Client: I have two sequences, a target and a nanobody meant to bind it. The target is an ABM domain-containing protein from an unclassified member of the Acidobacteriota, and the sequence may be one domain of something larger.
Target sequence: MFGRLVTIKLKVNSAGELARINQETIVPLLHEQKGFRDESLYIAPWGSEAIAKSSWDTKEDAEAYDRMCYPKILMALATVIDGKPIVETFEFVGSGFQEAIAKAA
Starting nanobody: QVQLVESGGGLVQAGDSLRLSCAASGLTVDGSELGWFRQAPGREREFVASIDVEPNTPYGTDSVKGRFAISRDNAKNTMYLQMNSLKPEDTAVYYCAALKKLGRGDYTIYWGQGTQVTVSS

This is the structural model for those sequences.
């Protein structure tokens, strides 16, 4: 499982618009992407920053999303972001849930 | 250096059509995410339409669906916005935008200078 974290600085009074675009445009696009698992949007209390966290089946699926879909999402967000978003990627390390995985099999 | 130059704006009457062009240099429209935005006086710039690389599907806001169509011509390195059944509320400066990929997750948005569209009743 592969993680992607996008840190976004927001233009003044744009948190509501970001949330609307996320729900109406971004989430539907993500559900069309191969290997997409989950997405969460976190907005700072003052509405000045946001973090979008997504999880993917594989690194290859997340890389395909970055190439094929993320530019469309950035275009949709162009009027609410301030500056350039910062993208970071992570591999999930799950040493504490081996029993849960075995039960699901 | 990336440059986007809009053309084709002007003064028209309600019900008329216009086609806007966005000529690009310093990036190729083939393989790029491209979009049109507009800004009416006293309003914030708003999204109008975009066209992605794959599935090469145009996408637009509800207010322009069925009236505006976005397209690209890769041979001319140009994007278009066909605007039909124009209304006075479509009056705005229209901007084209393009993304240039600099790396994984690293994109820069470039904007054109804008072209004025004025629709009289």
């Amino acid at each position: 499982m592969f993680g992607r974290l996008v840190t976004i600085k927001l233009k003044v009074n744009s948190a509501g618009e970001l949330a609307r675009i996320n729900q109406e445009t971004i989430v539907p696009l993500l559900h069309e992407q191969k290997g997409f698992r989950d997405e969460s949007l976190y907005i700072a209390p003052w509405g000045s920053e946001a973090i979008a966290k997504s999880s993917w089946d594989t690194k290859e699926d997340a890389e395909a999303y970055d190439r094929m879909c993320y530019p469309k999402i950035l275009m949709a967000l162009a009027t609410v972001i301030d500056g350039k978003p910062i993208v970071e990627t992570f591999e999930f390390v799950g040493s504490g849930f081996q029993e849960a995985i075995a039960k699901a099999a | 250096q990336v440059q986007l130059v809009e053309s084709g704006g002007g003064l028209v009457q309600a019900g008329d059509s216009l086609r806007l062009s966005c000529a690009a240099s310093g990036l190729t429209v083939d393989g790029s995410e491209l979009g049109w935005f507009r800004q009416a006086p006293g309003r914030e710039r708003e999204f109008v339409a975009s066209i992605d690389v794959e599935p090469n599907t145009p996408y637009g806001t509800d207010s322009v669906k069925g009236r505006f169509a976005i397209s690209r011509d890769n041979a001319k390195n140009t994007m278009y916005l066909q605007m039909n059944s124009l209304k006075p509320e479509d009056t705005a400066v229209y901007y084209c935008a393009a993304l240039k990929k600099l790396g994984r997750g690293d994109y820069t948005i470039y904007w054109g200078q804008g072209t004025q569209v004025t629709v009289s009743s």
Where does the nanobody sit, and how far can I trust what you tell me?

Consultant: Numbering here is sequential along each chain, not an antibody scheme. The modelled site is mostly helix on the target: Lys59, Glu63, Asp66, Met68, Tyr70, Pro71, Lys72, Leu74, Met75 and Ala78, with Thr79, Ile81 and Lys84 in nearby loops. It has a greasy center with charges around it. In the starting design, the binder's CDR3 does most of the work. Leu99 and Tyr107 cover the target's Pro71 and Leu74, Ile109 touches Ala78, and Lys101, Arg104 and Asp106 form salt bridges with the target's Asp66, Glu63 and Lys84. In CDR2, Asp52 pairs with the target's Lys72. As for trust, both the structures and the outcomes are computed: a structure prediction model scores each interface, and the scores are compared. Nothing here is measured, and whether any version really binds is unknown.

Client: The first step combines Ser50→Thr and Tyr59→Ala in CDR2 with Leu99→Gln in CDR3. I'm tempted to drop the set. Would that mean missing a better binder?

Consultant: No, predicted binding is about the same, so the starting sequence stays the working design. Leu99 packs on the target's Pro71, Leu74 and Met75, whereas Gln99 only grazes them. The binder also shifts, losing the salt bridge from Lys101 to the target's Asp66 and gaining one from Glu46 to the target's Arg20. Perhaps the new contacts offset the lost ones, but three substitutions together can't be separated.

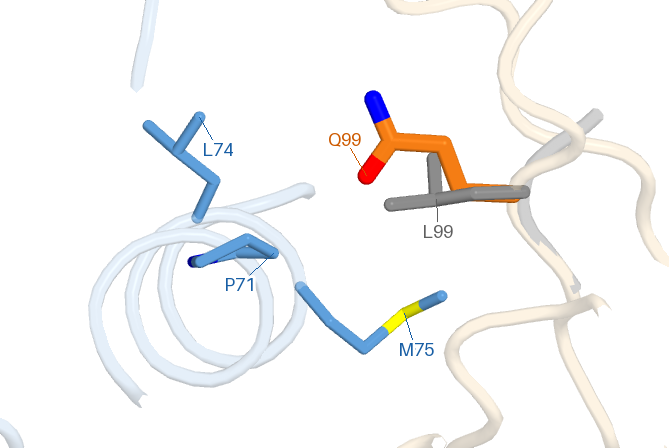
Leu99→Gln beside the target's Pro71, Leu74 and Met75 (blue), with the old side chain gray, the new one orange, and the old binder laid onto the new pose. Only one of the repeated predictions is pictured each time, with dashes for its possible hydrogen bonds; the text counts only contacts that most of the models share.

Client: Next, Thr57→Glu, in CDR2. Rate it as a modification to the binder's binding.

Consultant: Harmful, most likely; the predicted drop is large, and the working design is unchanged. Thr57 has no steady contact with the target, and with Glu57 the model can't settle on a trustworthy placement at all. The contacts therefore don't explain the loss. What it does suggest is that a position away from the target can still matter.

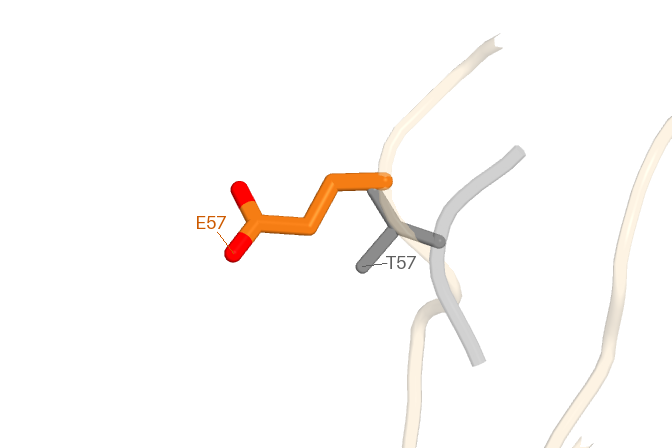
Thr57→Glu in CDR2, with no target residue close enough to be drawn.

Client: Ile109→Phe, near the end of CDR3. Is its effect on interface affinity enhancing, neutral or detrimental?

Consultant: Enhancing, by a large predicted margin, so Phe109 joins the working design. Ile109 reaches only the target's Ala78. Phe109 still covers Ala78 and adds Leu74 and Met75. The likely reason is size: a broad, greasy ring can cover more of a greasy patch.

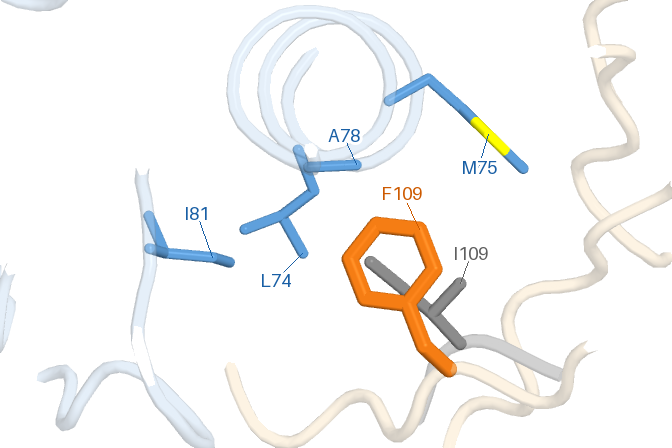
Ile109→Phe, with the target's Leu74, Met75, Ala78 and Ile81.

Client: Then Leu34→Ile and Gly35→Asn in CDR1, together with Asp52→Tyr in CDR2. Does the combination help or hurt?

Consultant: It hurts, and the predicted loss is large, so none of the three is kept. Leu34 and Gly35 each brush the target's Met75, while Asp52 makes a salt bridge with the target's Lys72. Tyr52 has no charge to offer that lysine, which may contribute. But the model finds no reliable placement for the variant, and the three changes come as a package, so blame can't be assigned yet.

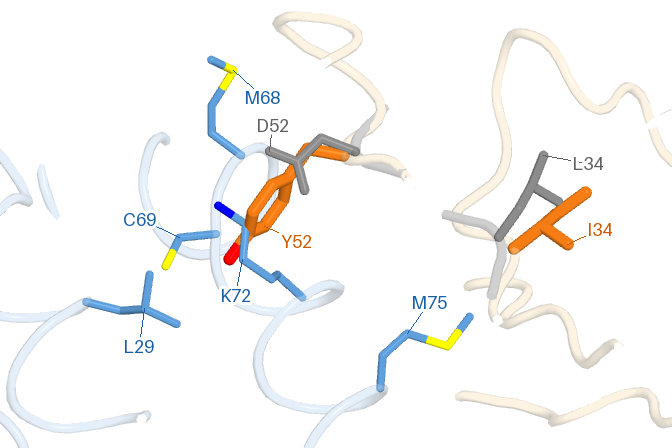
Asp52→Tyr and Leu34→Ile near the target's Leu29, Met68, Cys69, Lys72 and Met75, with the variant laid onto the earlier design's pose.

Client: I'm thinking about Leu34→Pro, on its own, for the binder. Worth it?

Consultant: Probably, yes. A gain in binding is predicted, and Pro34 enters the working design beside Phe109. Its own contact hardly changes: Leu34 and Pro34 both just touch the target's Met75. The differences are elsewhere. Val53 now packs on the target's Pro71 and Tyr59 on its Lys72, while Glu33 loses its packing on Lys72 and Met75. Proline is rigid, so it may favor a loop shape that suits these neighbors, though the contacts can't prove that.

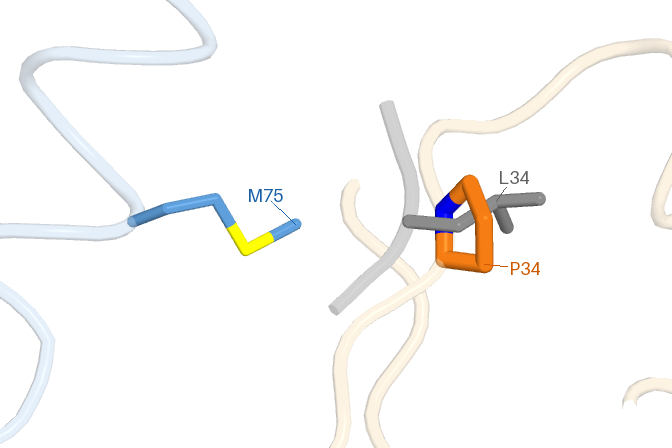
Leu34→Pro beside the target's Met75.

Client: Glu54→Asp in CDR2. I'm tempted to drop it. Would that mean missing a better binder?

Consultant: No, it is predicted to bind about the same, and Glu54 stays. Either side chain packs on the target's Met68. Aspartate carries the same charge on a slightly shorter side chain, which probably explains why so little changes.

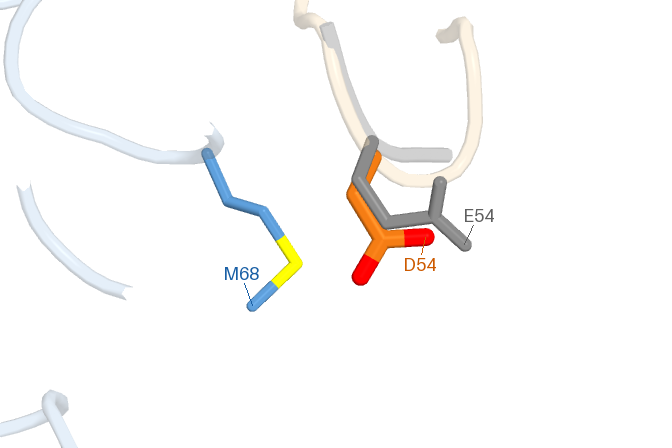
Glu54→Asp next to the target's Met68.

Client: Gly35→Asn again, this time without the other two. How would you rate it for binding?

Consultant: Harmful, most likely, with a large predicted loss, so Gly35 stays. The glycine barely meets the target's Met75, and with Asn35 the model again gives no placement worth reading. Glycine has no side chain, so one inference is that there is little room here for a larger residue. It also means Asn35 alone could account for the failure of the earlier trio, though that doesn't clear Ile34 or Tyr52.

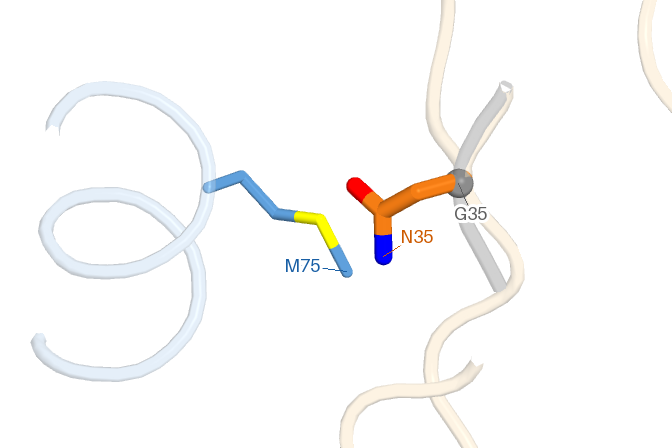
Gly35→Asn near the target's Met75, with the variant laid onto the earlier design's pose.

Client: The next step has Gly35→Tyr in CDR1, with Leu99→Tyr and Asp106→Gln in CDR3. Would you class it as enhancing, neutral or detrimental to affinity?

Consultant: Detrimental, and strongly so by prediction; the working design keeps all three original residues. Before the change, Leu99 packs on the target's Pro71, Leu74 and Met75, and Asp106 forms a salt bridge with its Lys84. Glutamine is uncharged and can't keep that bridge. Still, no dependable placement emerges, so the share owed to each substitution is unknown.

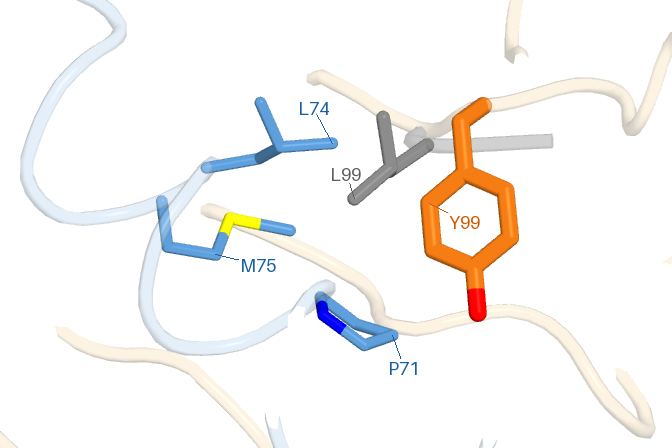
Leu99→Tyr around the target's Pro71, Leu74 and Met75, with the variant laid onto the earlier design's pose.

Client: Asp106→Trp, as a single change. Does it help or hurt?

Consultant: It hurts; binding is predicted to fall a long way, and Asp106 remains. The aspartate's salt bridge with the target's Lys84 disappears, and Trp106 packs on the target's Ile86 instead. Losing a charge partner for that lysine is a plausible cause, and the new greasy contact evidently doesn't make up for it in the model.

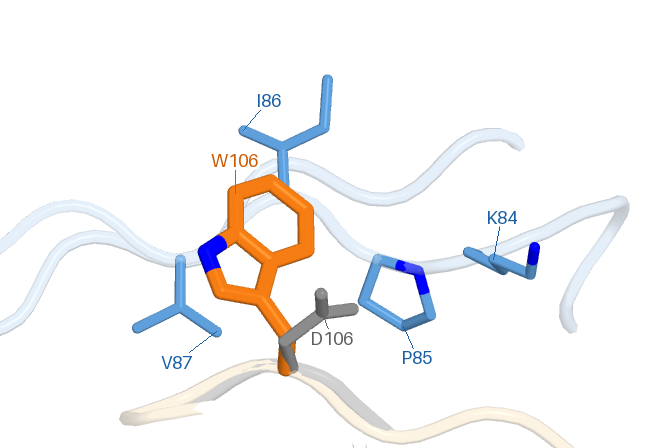
Asp106→Trp with the target's Lys84, Pro85, Ile86 and Val87.

Client: What about Ser50→Ile in CDR2 with Arg104→Tyr and Tyr107→His in CDR3? Worth it?

Consultant: Probably not; binding is predicted to fall, and the working design stands. The binder takes up a different pose. Arg104 had a salt bridge with the target's Glu63, and Tyr104 has no steady contact. Tyr107 had packed on the target's Tyr70, Pro71 and Leu74, with its side chain hydrogen-bonded to the backbone of Asp66; His107 lies against Ser40, Leu41 and Tyr42. Ile50 moves from Met75 to Lys53. Losing the Glu63 pairing may help to dislodge the binder, but no single change can be blamed.

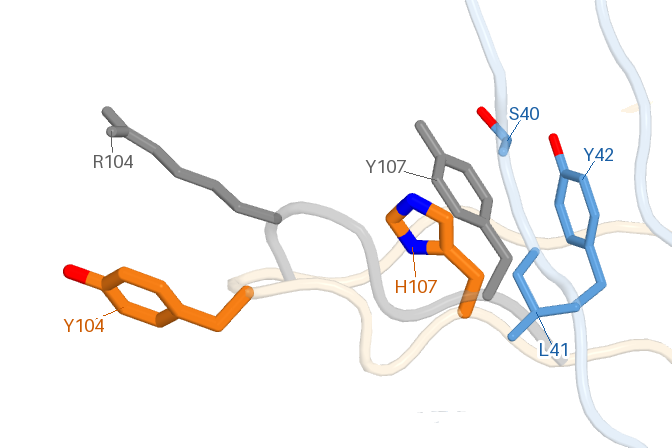
Tyr107→His and Arg104→Tyr by the target's Ser40, Leu41 and Tyr42, with the old binder laid onto the new pose.

Client: Another trio: Glu33→Tyr in CDR1, with Tyr107→Glu and Phe109→Val in CDR3. I'm tempted to drop it. Would I miss a better binder?

Consultant: No, drop it; a steep decline in binding is predicted, and nothing is carried forward. Glu33 only skims the target's Pro71 and Met75, but Tyr107 and Phe109 both sit on the greasy center. Glu107 would put a charge where an aromatic ring had packed, a poor match on general grounds. The model has no firm placement for this variant, so the three effects stay tangled.

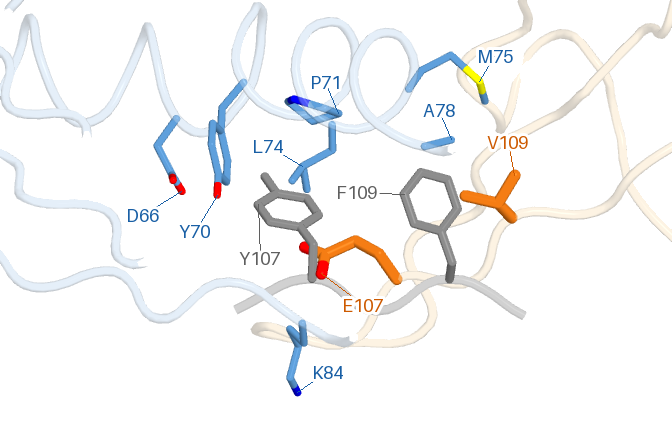
Tyr107→Glu and Phe109→Val, with the target's Asp66, Tyr70, Pro71, Leu74, Met75, Ala78 and Lys84.

Client: Phe109→Ile puts the starting residue back at that position, now alongside Pro34. Rate it.

Consultant: Harmful, most likely, with a large predicted loss, so Phe109 stays. Ile109 keeps the target's Ala78 but gives up Leu74 and Met75. The pose shifts too: Ser50 leaves Met75, Val53 leaves Pro71, and Lys101 loses its salt bridge with Asp66. This fits the earlier gain from phenylalanine, and the smaller side chain probably covers too little of the patch.

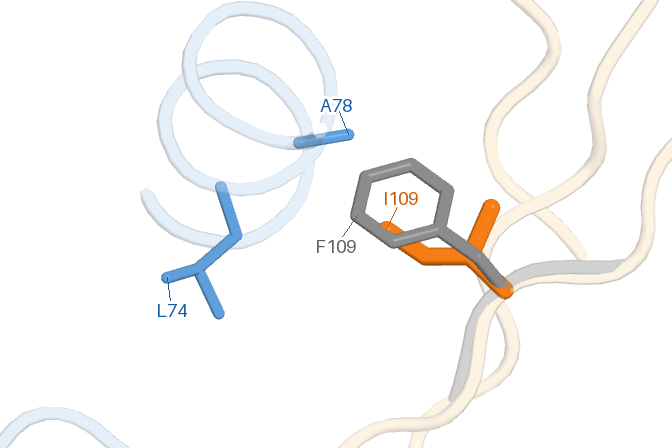
Phe109→Ile beside the target's Leu74 and Ala78, with the old binder laid onto the new pose.

Client: Now Val53→Ile in CDR2, plus Lys101→Arg and Arg104→Lys in CDR3. Classify the effect on interface affinity.

Consultant: Enhancing, according to the prediction, and all three enter the working design. The contacts are nearly the same as before. Ile53 packs on the target's Met68 and Pro71, as Val53 did. Arg101 keeps the salt bridge with Asp66, and Lys104 keeps the one with Glu63, although it still sits near the like-charged Lys59. Each swap preserves the character of the side chain, which may be why the interface holds. The contacts don't show where the gain comes from, or which substitution brings it.

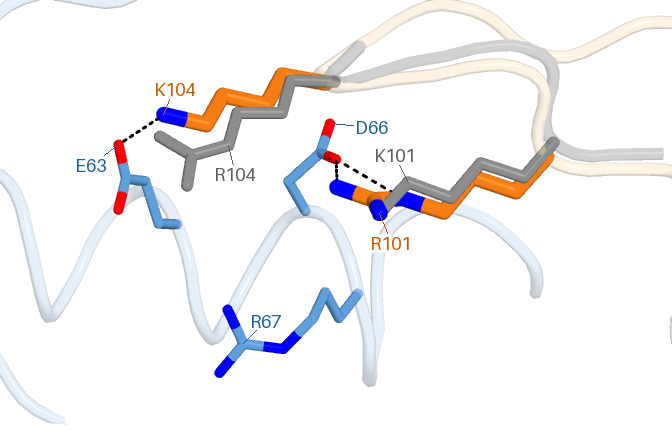
Arg104→Lys and Lys101→Arg facing the target's Glu63, Asp66 and Arg67.

Client: Phe109→Val, this time by itself. Does it help or hurt?

Consultant: It hurts, with a large predicted loss, and Phe109 stays. Val109 has no steady contact with the target, where the phenylalanine had covered Leu74, Met75 and Ala78. The binder shifts, and Ser50, Ile53 and Glu54 lose their packing on Met75, Pro71 and Met68 respectively. Valine is probably too small to fill the space. This change alone could also be enough to sink the earlier trio that contained it.

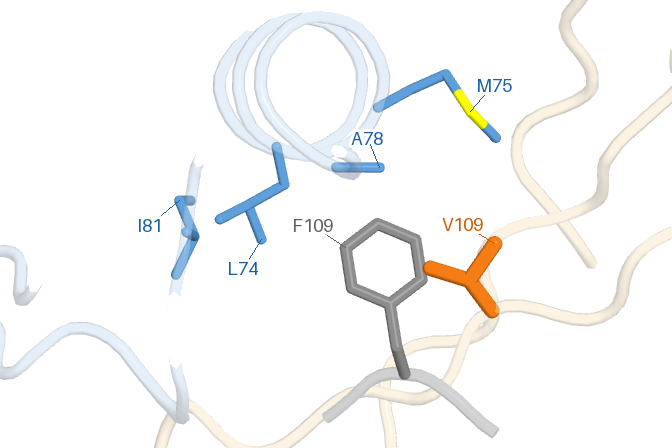
Phe109→Val, with the target's Leu74, Met75, Ala78 and Ile81.

Client: And Phe109→Arg, which is long but charged. Worth it?

Consultant: Probably not; binding is predicted to fall far, so the working design doesn't change. The model offers no credible placement for Arg109, which leaves no new contacts to interpret. The likely problem is a positive charge facing the greasy Leu74, Met75 and Ala78 of the target. Length alone doesn't replace a greasy ring.

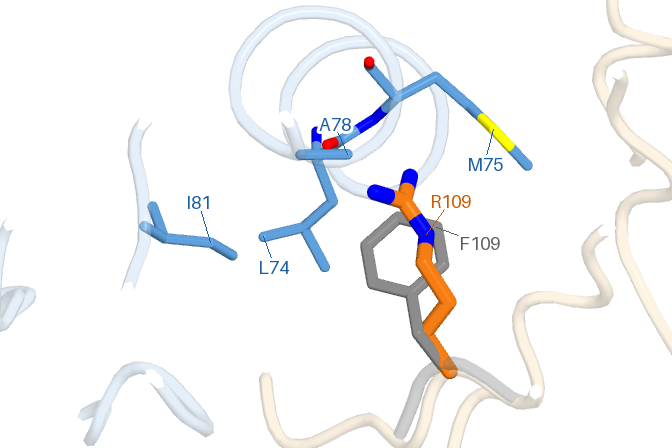
Phe109→Arg near the target's Leu74, Met75, Ala78 and Ile81, with the variant laid onto the earlier design's pose.

Client: Gly35→Met, in CDR1. I'm tempted to drop this one. Would that lose me a better binder?

Consultant: No, drop it; the model expects much weaker binding, and Gly35 is retained. Met35 packs on the target's Leu5, but only because the whole binder sits in a different pose. Methionine is greasy where asparagine is polar, yet both fail here, so added bulk seems a likelier culprit than polarity.

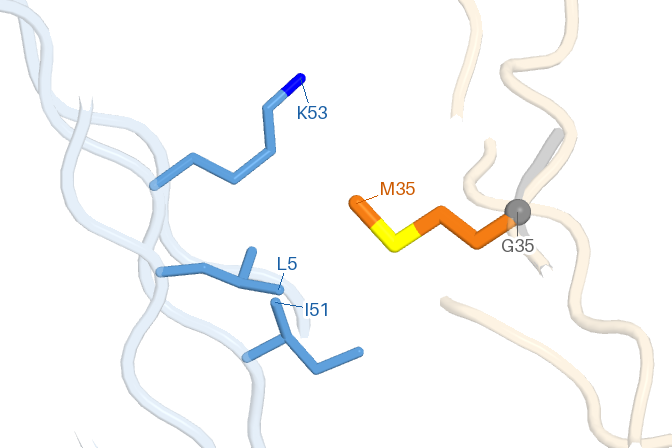
Gly35→Met by the target's Leu5, Ile51 and Lys53, with the old binder laid onto the new pose.

Client: Thr108→Asp in CDR3 would sit close to the target's Lys84. Rate it for binding.

Consultant: Harmful, most likely: binding is predicted to be worse, though not drastically, and Thr108 stays. Asp108 does form a salt bridge with Lys84, which Thr108 barely reaches. Meanwhile Ser50 loses its packing on Met75, and Glu33 gains some on Pro71. In the working design Asp106 already pairs with Lys84, so a second negative charge may add little.

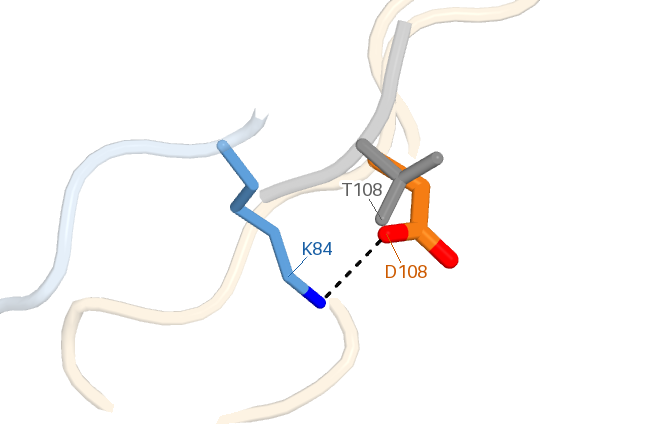
Thr108→Asp next to the target's Lys84.

Client: Leu99→Trp in CDR3: enhancing, neutral or detrimental?

Consultant: Detrimental, with a large predicted loss, so Leu99 stays. Trp99 gains plenty: it packs on the target's Leu74, Met75 and Ile81, and its side chain hydrogen-bonds to the backbone of Leu74. But it gives up Pro71, and its neighbors suffer. Phe109 loses Leu74, Ser50 loses Met75, and Ile53 loses Met68. The bulkier ring system probably crowds out a set of contacts that worked together.

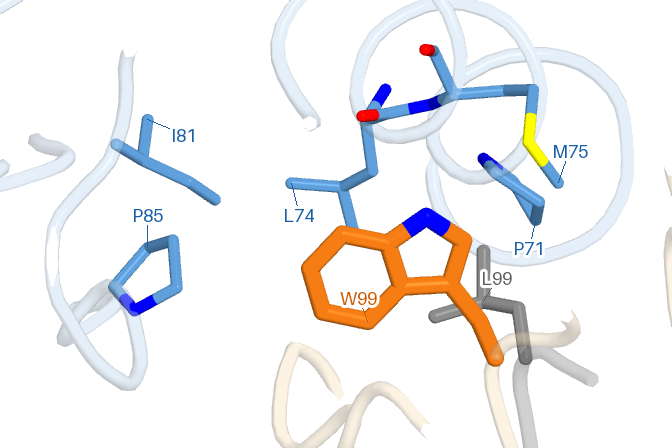
Leu99→Trp among the target's Pro71, Leu74, Met75, Ile81 and Pro85.

Client: Ile53→Gly, in CDR2. Does it help or hurt?

Consultant: It hurts; a large loss is predicted, and Ile53 stays. The isoleucine packs on the target's Met68 and Pro71, while Gly53 only brushes Lys72. Glu54 also loses Met68, and Ser50 loses Met75. Glu33 picks up Pro71 and Lys72, and Phe37 is joined on Met75 by Phe47, but the model doesn't count that as enough. With no side chain, glycine leaves the greasy contact empty.

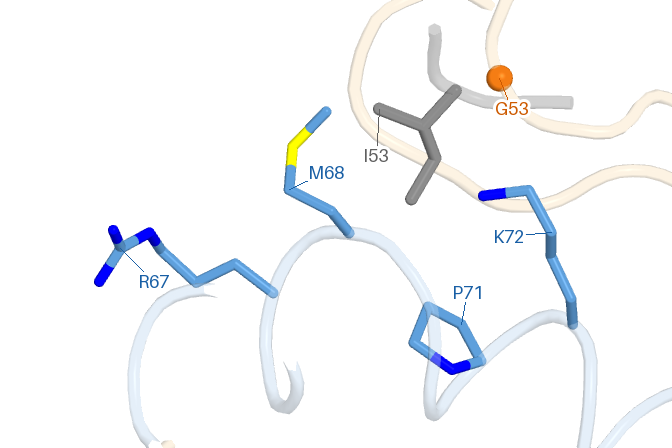
Ile53→Gly with the target's Arg67, Met68, Pro71 and Lys72.

Client: So which version comes out on top, and what does it carry?

Consultant: The best is the working design with five substitutions: Leu34→Pro, Val53→Ile, Lys101→Arg, Arg104→Lys and Ile109→Phe. It is predicted to bind far better than the starting sequence, and the model is confident of its interface.
Best design: QVQLVESGGGLVQAGDSLRLSCAASGLTVDGSEPGWFRQAPGREREFVASIDIEPNTPYGTDSVKGRFAISRDNAKNTMYLQMNSLKPEDTAVYYCAALKRLGKGDYTFYWGQGTQVTVSS

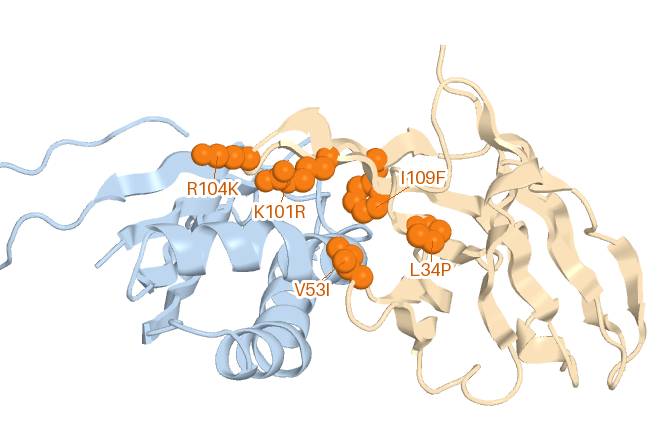
The whole complex of the best design, target in pale blue and binder in pale orange, with the side chains that differ from the start as orange spheres.

Client: What does this target want from a binder, then?

Consultant: First, the predictions favor a large aromatic side chain at 109, over the target's Leu74, Met75 and Ala78. Isoleucine, valine and arginine all do far worse there than phenylalanine. At 99, leucine fits the same greasy area. Tryptophan is much worse alone, tyrosine fails in a combination, and glutamine breaks even only in a combination that shifts the pose. At 53, they favor a branched greasy residue on Met68 and Pro71, and glycine is a poor choice. Whether isoleucine beats valine is unresolved.

Around that center, charges should match. An acid at 106 suits the target's Lys84, and a basic residue at 101 and at 104 suits Asp66 and Glu63. Asp52 pairs with Lys72, though its replacement is tried only in company. Tyr107 spans Tyr70, Pro71 and Leu74 and bonds to the backbone of Asp66; both steps that replace it do worse, but never as a single change.

Finally, some positions matter without much contact. Keep glycine at 35, avoid glutamate at 57, and prefer proline to leucine at 34. At 54, glutamate and aspartate look interchangeable. And be wary of counting contacts: Trp99 and Asp108 both gain one, and both are predicted to bind worse. What the predictions favor is a new contact that leaves its neighbors in place.